# Shaping a helical minibinder against Rrp5

The target was a sequence listed as bacterial rRNA biogenesis protein Rrp5, possibly a single domain of it: MGSELLKIAEGFSIVAEGLRGLAKAEGDSKTAEKDTGRTQKVQPEAQQEQPATLEGVRALMAQKTQEGKSKEVKELLQKFGAAKLSAVNPEDYPALIQEAQVL

The starting design was a 72-residue minibinder with two helices: QKKKEEEEDIIFIIEIFIEFLEDLKKKLIKLLKKVIAKGSKKKIKQIKKIIKAILDNMKTLKKVLKKLKKEQ

Modelled complex:
């Protein structure tokens, strides 16, 4: 069991490094300036509105699970009548996101 | 009883990660299609490597998941 967990952790590291490399290449080839709106276009980092799509909800739940809040995530899903994220009614996604963000 | 709860918690965590990686893979495949249309060969190779790493990681996650569910 432990060796598989280490393989999983290594796999996440490889994915993260690949994504960083891709982002660096985007920055280099994009002199068209992704002007981060320096000051303005970009609201405080907390602001990236989370899309109320299944993919957005999954990303938020994975983030909270990685932060060590898996129990809270599990309880939140159970509150919406779901043992798994895929079982949550899409109409509930906005409420689920709001509650998950404050975990 | 306690061991069973710990395995269920691990299963829950693994399923969350698998679903996240599936969504990430889908996004990278969409990006790959755009990059292929632009002909950016370096980025094509970079994106394909990331997708392969995702697939390998998901394979390990699914292996652990099957093992834990079989023990229940």
């Amino acid at each position: 069991m432990g060796s598989e967990l280490l393989k999983i952790a290594e796999g996440f590291s490889i994915v993260a490094e690949g994504l960083r490399g891709l982002a660096k290449a985007e920055g280099d080839s994009k002199t068209a300036e992704k002007d981060t709106g320096r000051t303005q276009k970009v609201q405080p980092e907390a602001q990236q509105e989370q899309p109320a799509t299944l993919e957005g909800v999954r990303a938020l739940m994975a983030q909270k699970t990685q932060e060590g809040k898996s129990k809270e995530v599990k309880e939140l899903l159970q509150k919406f009548g779901a043992a798994k994220l895929s079982a949550v009614n899409p109409e509930d996604y906005p409420a689920l996101i709001q509650e998950a963000q404050v975990l | 009883q306690k061991k069973k709860e710990e395995e269920e918690d691990i299963i829950f965590i693994i399923e969350i990660f698998i679903e996240f990686l599936e969504d990430l893979k889908k996004k990278l495949i969409k990006l790959l299609k755009k990059v292929i249309a632009k002909g950016s060969k370096k980025k094509i190779k970079q994106i394909k490597k990331i997708i392969k790493a995702i697939l390998d990681n998901m394979k390990t996650l699914k292996k652990v998941l099957k093992k834990l569910k079989k023990e229940q």

The site was mostly helical. The binder's first helix lay along the target stretch from Glu55 to Leu77, while its second followed the stretch from Met1 to Glu26. All structures here were modeled, so every effect on binding is a prediction. Each round was compared with the template, the best design up to that point.

## The ends and middle of the interface

Round 1, Asp9Leu/Lys59Arg/Leu61Ile, was inferior to the starting design by the score. Binder Asp9 had formed a salt bridge with target Lys74, and binder Leu61 had rested on target Ile8. The variant could not be docked with confidence, leaving the cause unclear.

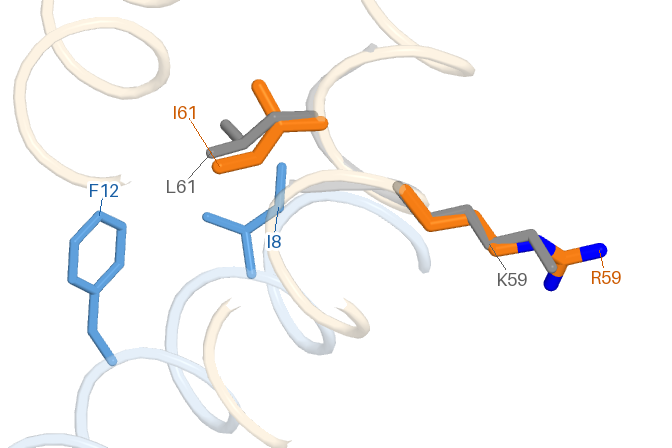
Leu61Ile and Lys59Arg near target Ile8 and Phe12, with the variant laid onto the earlier pose, old side chains gray, new ones orange and target residues blue. In every panel, a dashed line is a polar contact in that particular model; a bond that most other predictions lack is treated as absent in the text.

In round 2, Phe17Asn/Lys42Arg/Gln46Leu was predicted to boost binding and became the template. Binder Phe17 had leaned on target Phe12 and Thr65. Asparagine kept the Phe12 contact and hydrogen-bonded to target Thr65 and Gln66, plausibly a better match for these polar neighbors. The other new residues only grazed the target, though their share of the gain is unknown.

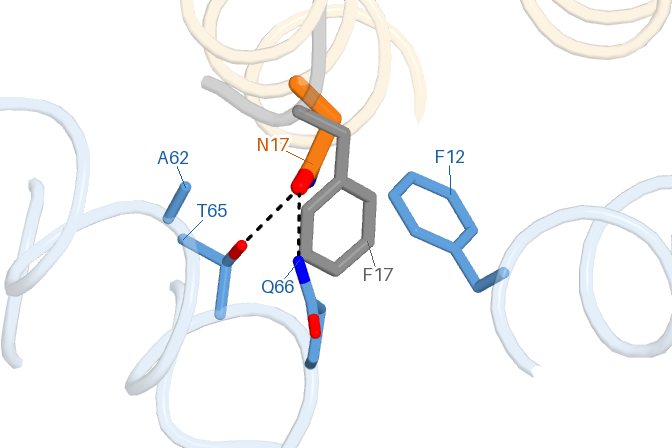
Phe17Asn beside target Phe12, Ala62, Thr65 and Gln66.

Leu31Lys, in round 3, left predicted binding about the same and was not kept. Leucine had brushed target Leu22, whereas lysine lay against it and paired with target Glu26. Exposed salt bridges often earn little, since water already solvates both charges well.

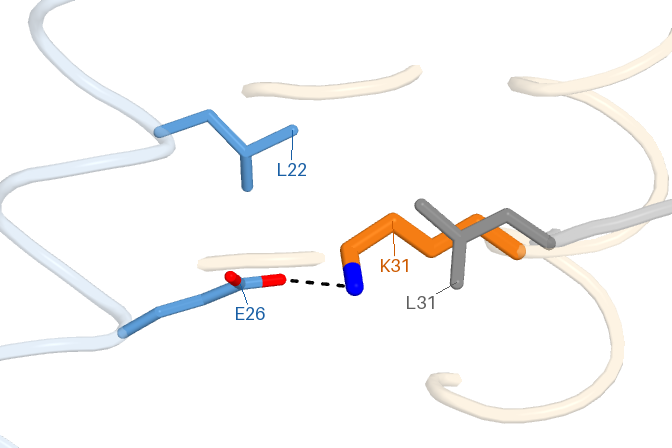
Leu31Lys with target Leu22 and Glu26.

The predicted effect of Ile13Ala/Lys43Val in round 4 was positive, and both were kept. Alanine retained isoleucine's contact with target Thr65 but not Ser70, and valine gave up lysine's contacts with target Ala25 and Glu26. Binder Leu46 meanwhile settled onto target Gly21 and Leu22, so smaller side chains may have allowed a closer fit.

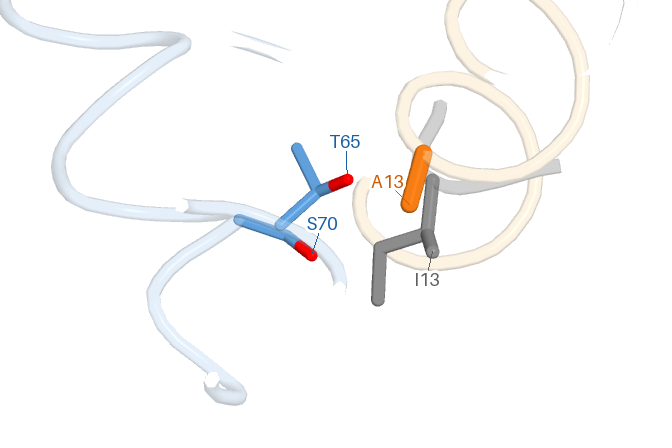
Ile13Ala next to target Thr65 and Ser70.

Round 5 tested Asn57Leu alone, which was expected to enhance affinity and joined the template. Asparagine had sat against target Gly11 and Phe12, and leucine reached Ile8 as well. Glycine leaves a hollow on a helix, and a nonpolar side chain probably suited this greasy one better than an amide, even though other binder residues lost touch with target Phe12.

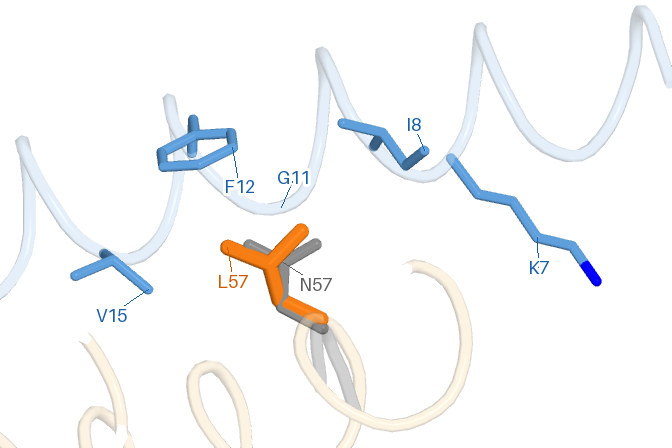
Asn57Leu among target Lys7, Ile8, Gly11, Phe12 and Val15.

## The first helix, from target Glu55 to Leu77

Round 6, Phe12Gln/Asp23His, was far inferior by the score and gave no reliable pose. Binder Phe12 had nestled against target Val73, Lys74 and Leu77, and binder Asp23 had paired with target Arg58. The variant removed a hydrophobic anchor and a charge together, and either loss could have mattered.

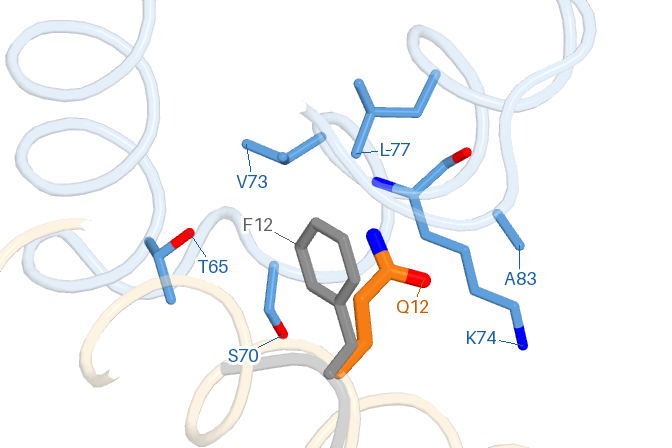
Phe12Gln near target Val73, Lys74 and Leu77.

Glu19Asp/Asp23Asn/Lys63Ala was predicted to diminish binding sharply in round 7. The shorter Asp19 still paired with target Arg58, but Asn23 lost that salt bridge, and Ala63 lost lysine's bridge to target Glu4. Removing the repulsion between binder Asp23 and target Glu55 apparently did not compensate.

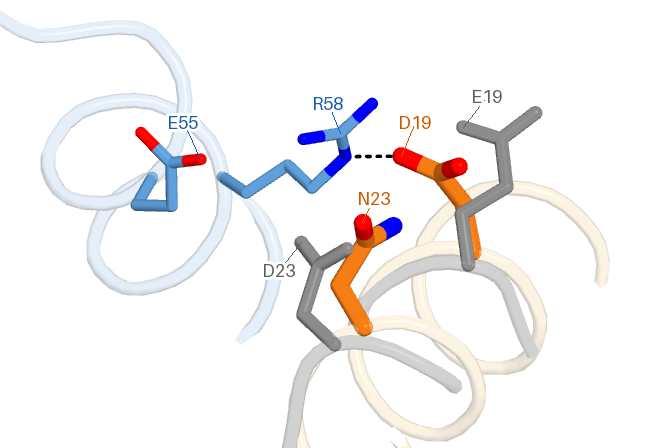
Asp23Asn and Glu19Asp facing target Glu55 and Arg58.

Round 8, Asp9Leu/Leu31Lys/Asp56Asn, was superior by the score and was carried forward. Leu9 traded aspartate's salt bridge with target Lys74 for packing along Lys71 and Lys74, whose long hydrocarbon stems can accommodate a nonpolar partner. Binder Lys31 again paired with target Glu26, while position 56 remained out of contact. Asp9Leu had been in a losing combination and Leu31Lys had been neutral, so context evidently mattered.

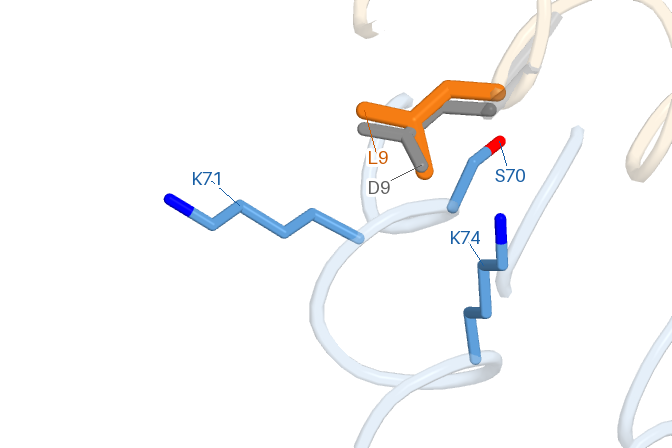
Asp9Leu alongside target Ser70, Lys71 and Lys74.

For Asn17Arg/Asp23Ser in round 9, the predicted effect was strongly negative. Arginine replaced asparagine's hydrogen bonds to target Thr65 and Gln66 with a bond to the Thr65 backbone. Serine hydrogen-bonded to target Arg58, but that arginine lost its salt bridges to both binder positions 19 and 23, a likely source of harm.

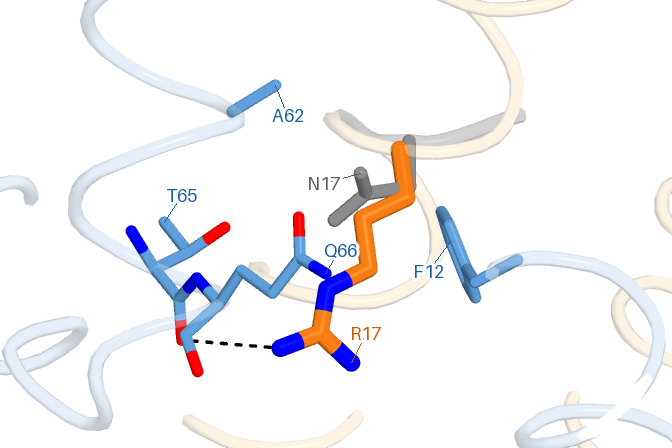
Asn17Arg with target Phe12, Ala62, Thr65 and Gln66.

Round 10, Phe20Tyr/Thr60Asn/Leu61Ile, was expected to reduce affinity. Tyrosine covered target Arg58, Ala59 and Ala62 as phenylalanine had. Asn60 loosened threonine's hold on target Ile8, while Ile61 kept its own and added target Phe12. Extra polarity on nonpolar surfaces may have hurt, but the contacts identified no single cause.

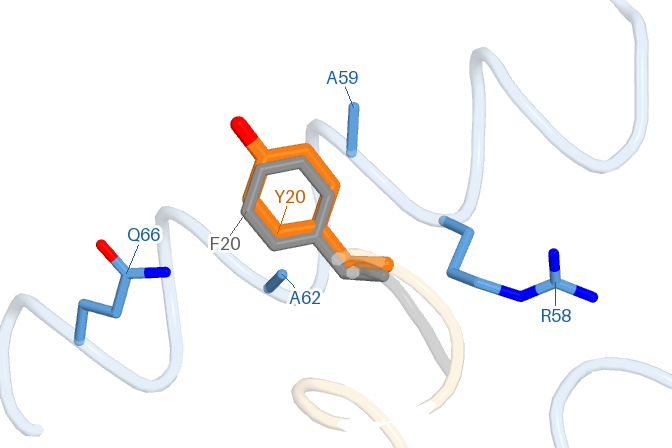
Phe20Tyr over target Arg58, Ala59 and Ala62.

A large drop in predicted binding followed Glu5Trp/Phe20Val in round 11. Glutamate had only skimmed target Lys71, and tryptophan found no lasting partner. Valine no longer reached target Ala59, suggesting that this flat, alanine-lined patch needed a broader side chain.

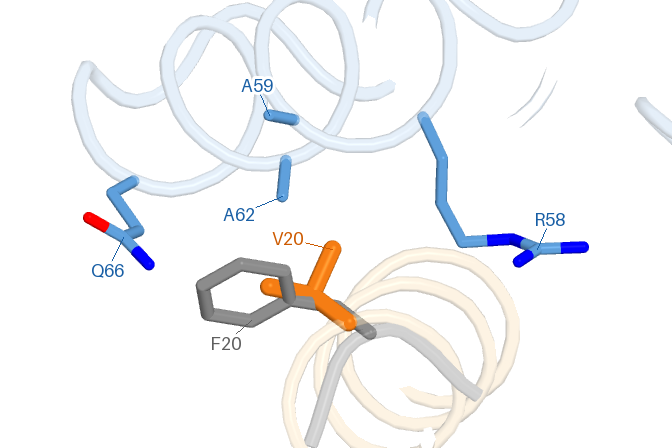
Phe20Val over target Arg58, Ala59 and Ala62.

## The margins of the interface

Ile10Met/Glu71Met, in round 12, was predicted to boost binding and became the template. Neither binder position touched the target steadily before or after, so the contacts did not explain the gain.

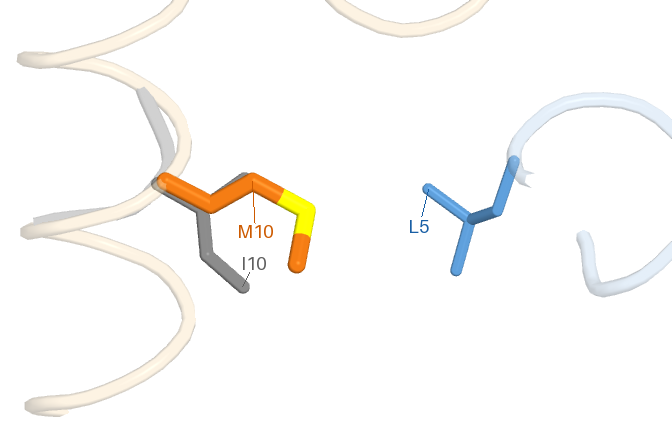
Ile10Met shown with target Leu5.

Round 13, Glu5Ala/Asp23Gln/Ile47Val, was about level by the score and was set aside. Alanine dropped a salt bridge to target Lys71, and valine kept isoleucine's contact with target Leu22. Glutamine exchanged aspartate's bridge for hydrogen bonds to target Arg58 and the Glu55 backbone. With the like-charge repulsion also gone, this may have been an even trade.

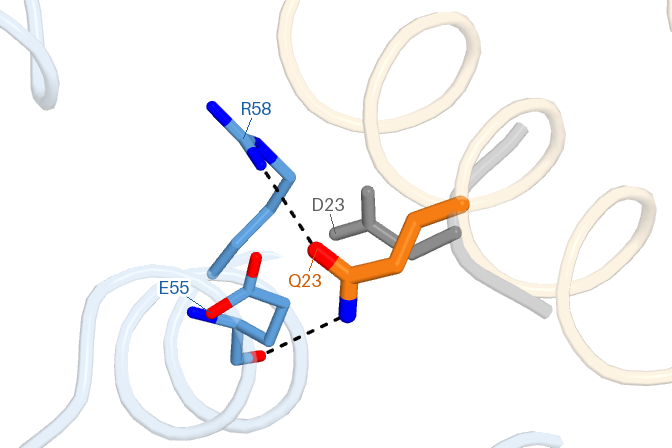
Asp23Gln with target Glu55 and Arg58.

## The nonpolar patches and their charged rims

In round 14, Phe12Arg/Leu57Ile was expected to reduce affinity greatly. Arginine lost the ring's contacts with target Val73, Lys74 and Leu77, isoleucine lost leucine's contact with target Ile8, and the binder shifted. A positive charge likely fit poorly in a nonpolar patch edged by lysine, although both mutations may have contributed.

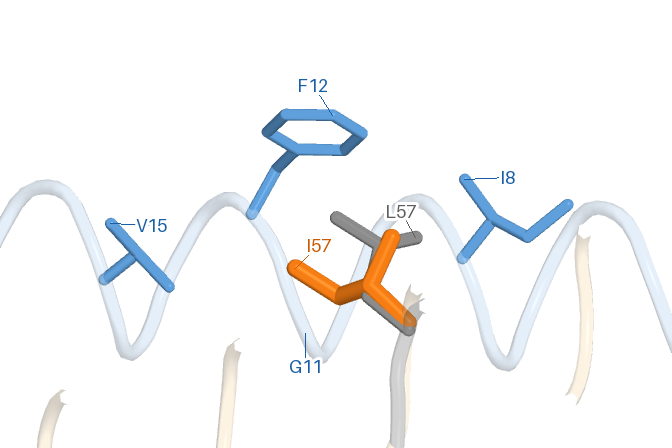
Leu57Ile near target Ile8, Gly11, Phe12 and Val15, with the old binder laid onto the new pose.

Ile16Phe/Glu19Tyr had a negative predicted effect in round 15. Phenylalanine extended isoleucine's reach from target Met61 and Ala62 to Arg58 and Leu85, while tyrosine lay against Arg58 without glutamate's salt bridge. Either the wider contact could not repay the lost charge, or the ring itself crowded the site.

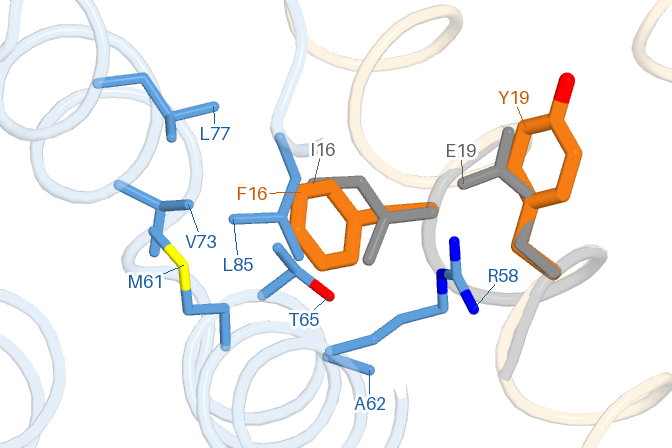
Ile16Phe and Glu19Tyr around target Arg58, Met61, Ala62 and Leu85.

Round 16, Glu5Phe/Leu9Phe/Ala13Ile, proved far inferior by the score. Both new rings pressed on target Lys74, and neither kept its predecessor's contact with Lys71. Ile13 still met target Thr65, but binder Asn17 lost its hydrogen bond there and binder Phe12 lost touch with target Lys74. The added bulk seems to have disturbed well-placed neighbors.

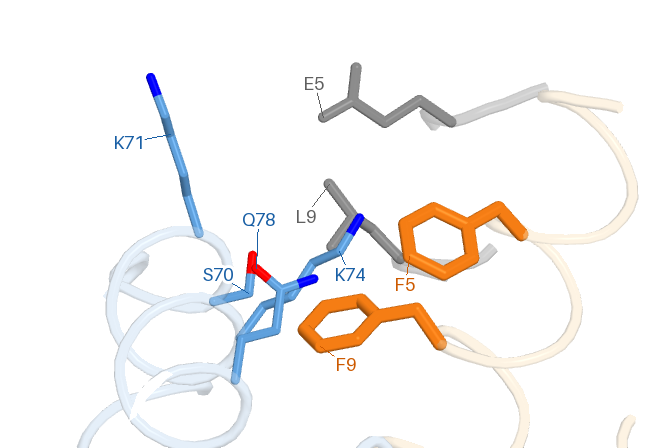
Leu9Phe and Glu5Phe beside target Ser70, Lys71 and Lys74.

On its own in round 17, Asp23His was predicted to diminish binding. Histidine touched target Glu55 but abandoned Arg58, which both aspartate and glutamine had engaged. The drop was milder than in round 6, hinting that Phe12Gln had added harm there, although the templates differed.

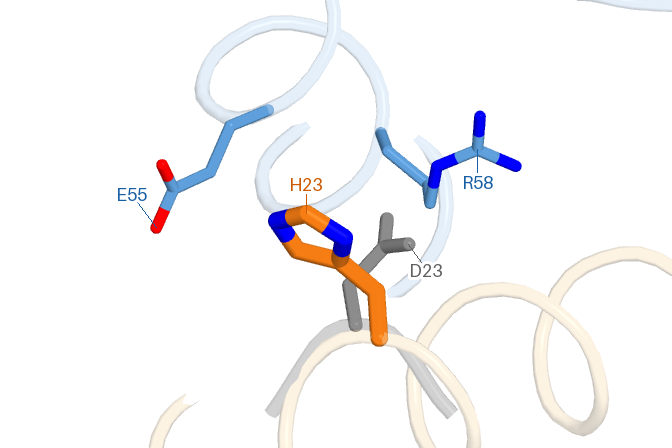
Asp23His facing target Glu55 and Arg58.

Round 18, Glu5Arg/Phe12Trp, was expected to reduce affinity. Tryptophan kept phenylalanine's contacts and added a hydrogen bond to the backbone of target Ala83, though binder Ile16 slipped off target Ala62. Arginine forfeited glutamate's bridge to target Lys71. The charge reversal, the larger ring or both could have been responsible.

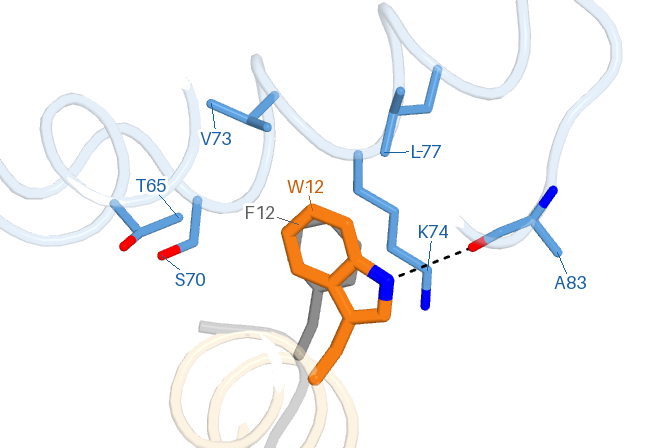
Phe12Trp with target Val73, Lys74, Leu77 and Ala83.

The predicted effect of Ile16Thr/Lys27Asp/Ile47Phe in round 19 was negative. Threonine still met target Met61 and Ala62, phenylalanine still met target Leu22, and binder position 27 remained without a steady partner. Binder Lys31 lost its bridge to target Glu26. That loss and threonine's smaller nonpolar surface were both plausible costs.

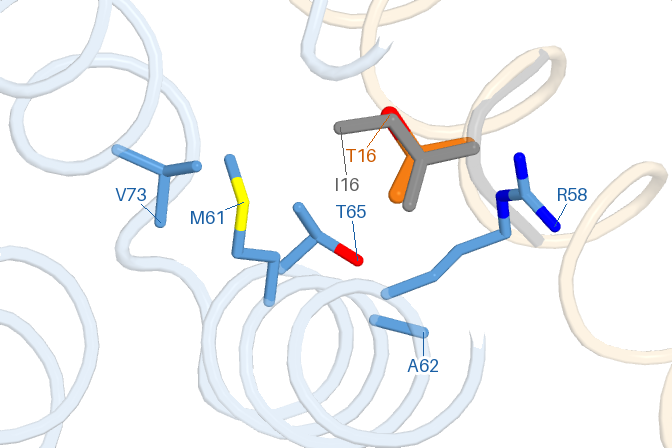
Ile16Thr near target Met61 and Ala62.

## The whole interface

The best design was the template from round 12, carrying the mutations of rounds 2, 4, 5, 8 and 12. It was far superior to the start by the score, with a confidently predicted interface: QKKKEEEELMIFAIEINIEFLEDLKKKLIKKLKKVIAKGSKRVIKLIKKIIKAILNLMKTLKKVLKKLKKMQ

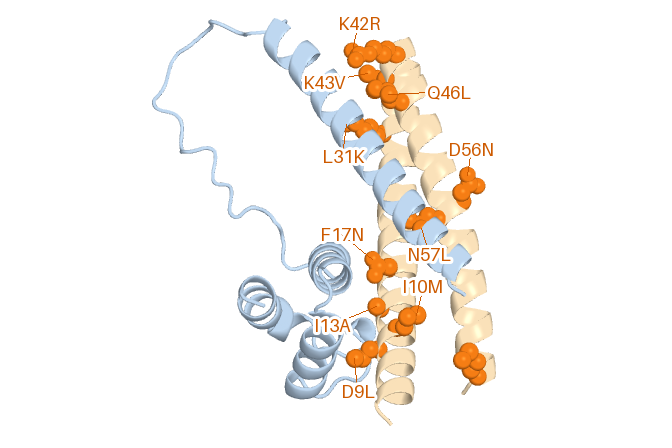
The final complex, with the target pale blue, the binder pale orange and side chains that differ from the start as orange spheres.

## What this target wants

The predictions favored nonpolar side chains of the right size along both helices. On the first, binder Phe12 covered target Val73, Lys74 and Leu77, Ile16 met target Met61 and Ala62, and Phe20 spanned target Arg58, Ala59 and Ala62. On the second, binder Leu57 over target Ile8, Gly11 and Phe12 was the one gain traced to a single mutation. Binder Ile47, Ile50, Ile54 and Leu61 continued that strip from target Leu22 to Ile8.

Polar groups were favored where they had partners: binder Asn17 at target Thr65 and Gln66, and binder Glu19 and Asp23 at target Arg58, with glutamine a possible substitute at 23. Near target Thr65 and Lys74, the best design used a small Ala13 and a medium-sized Leu9.

The predictions argued against polar or charged residues at binder position 12, a small residue at 20, added bulk across 5, 9 and 13, and weakened pairing with target Arg58. Most of those warnings came from combined mutations, so they are less certain for any one position.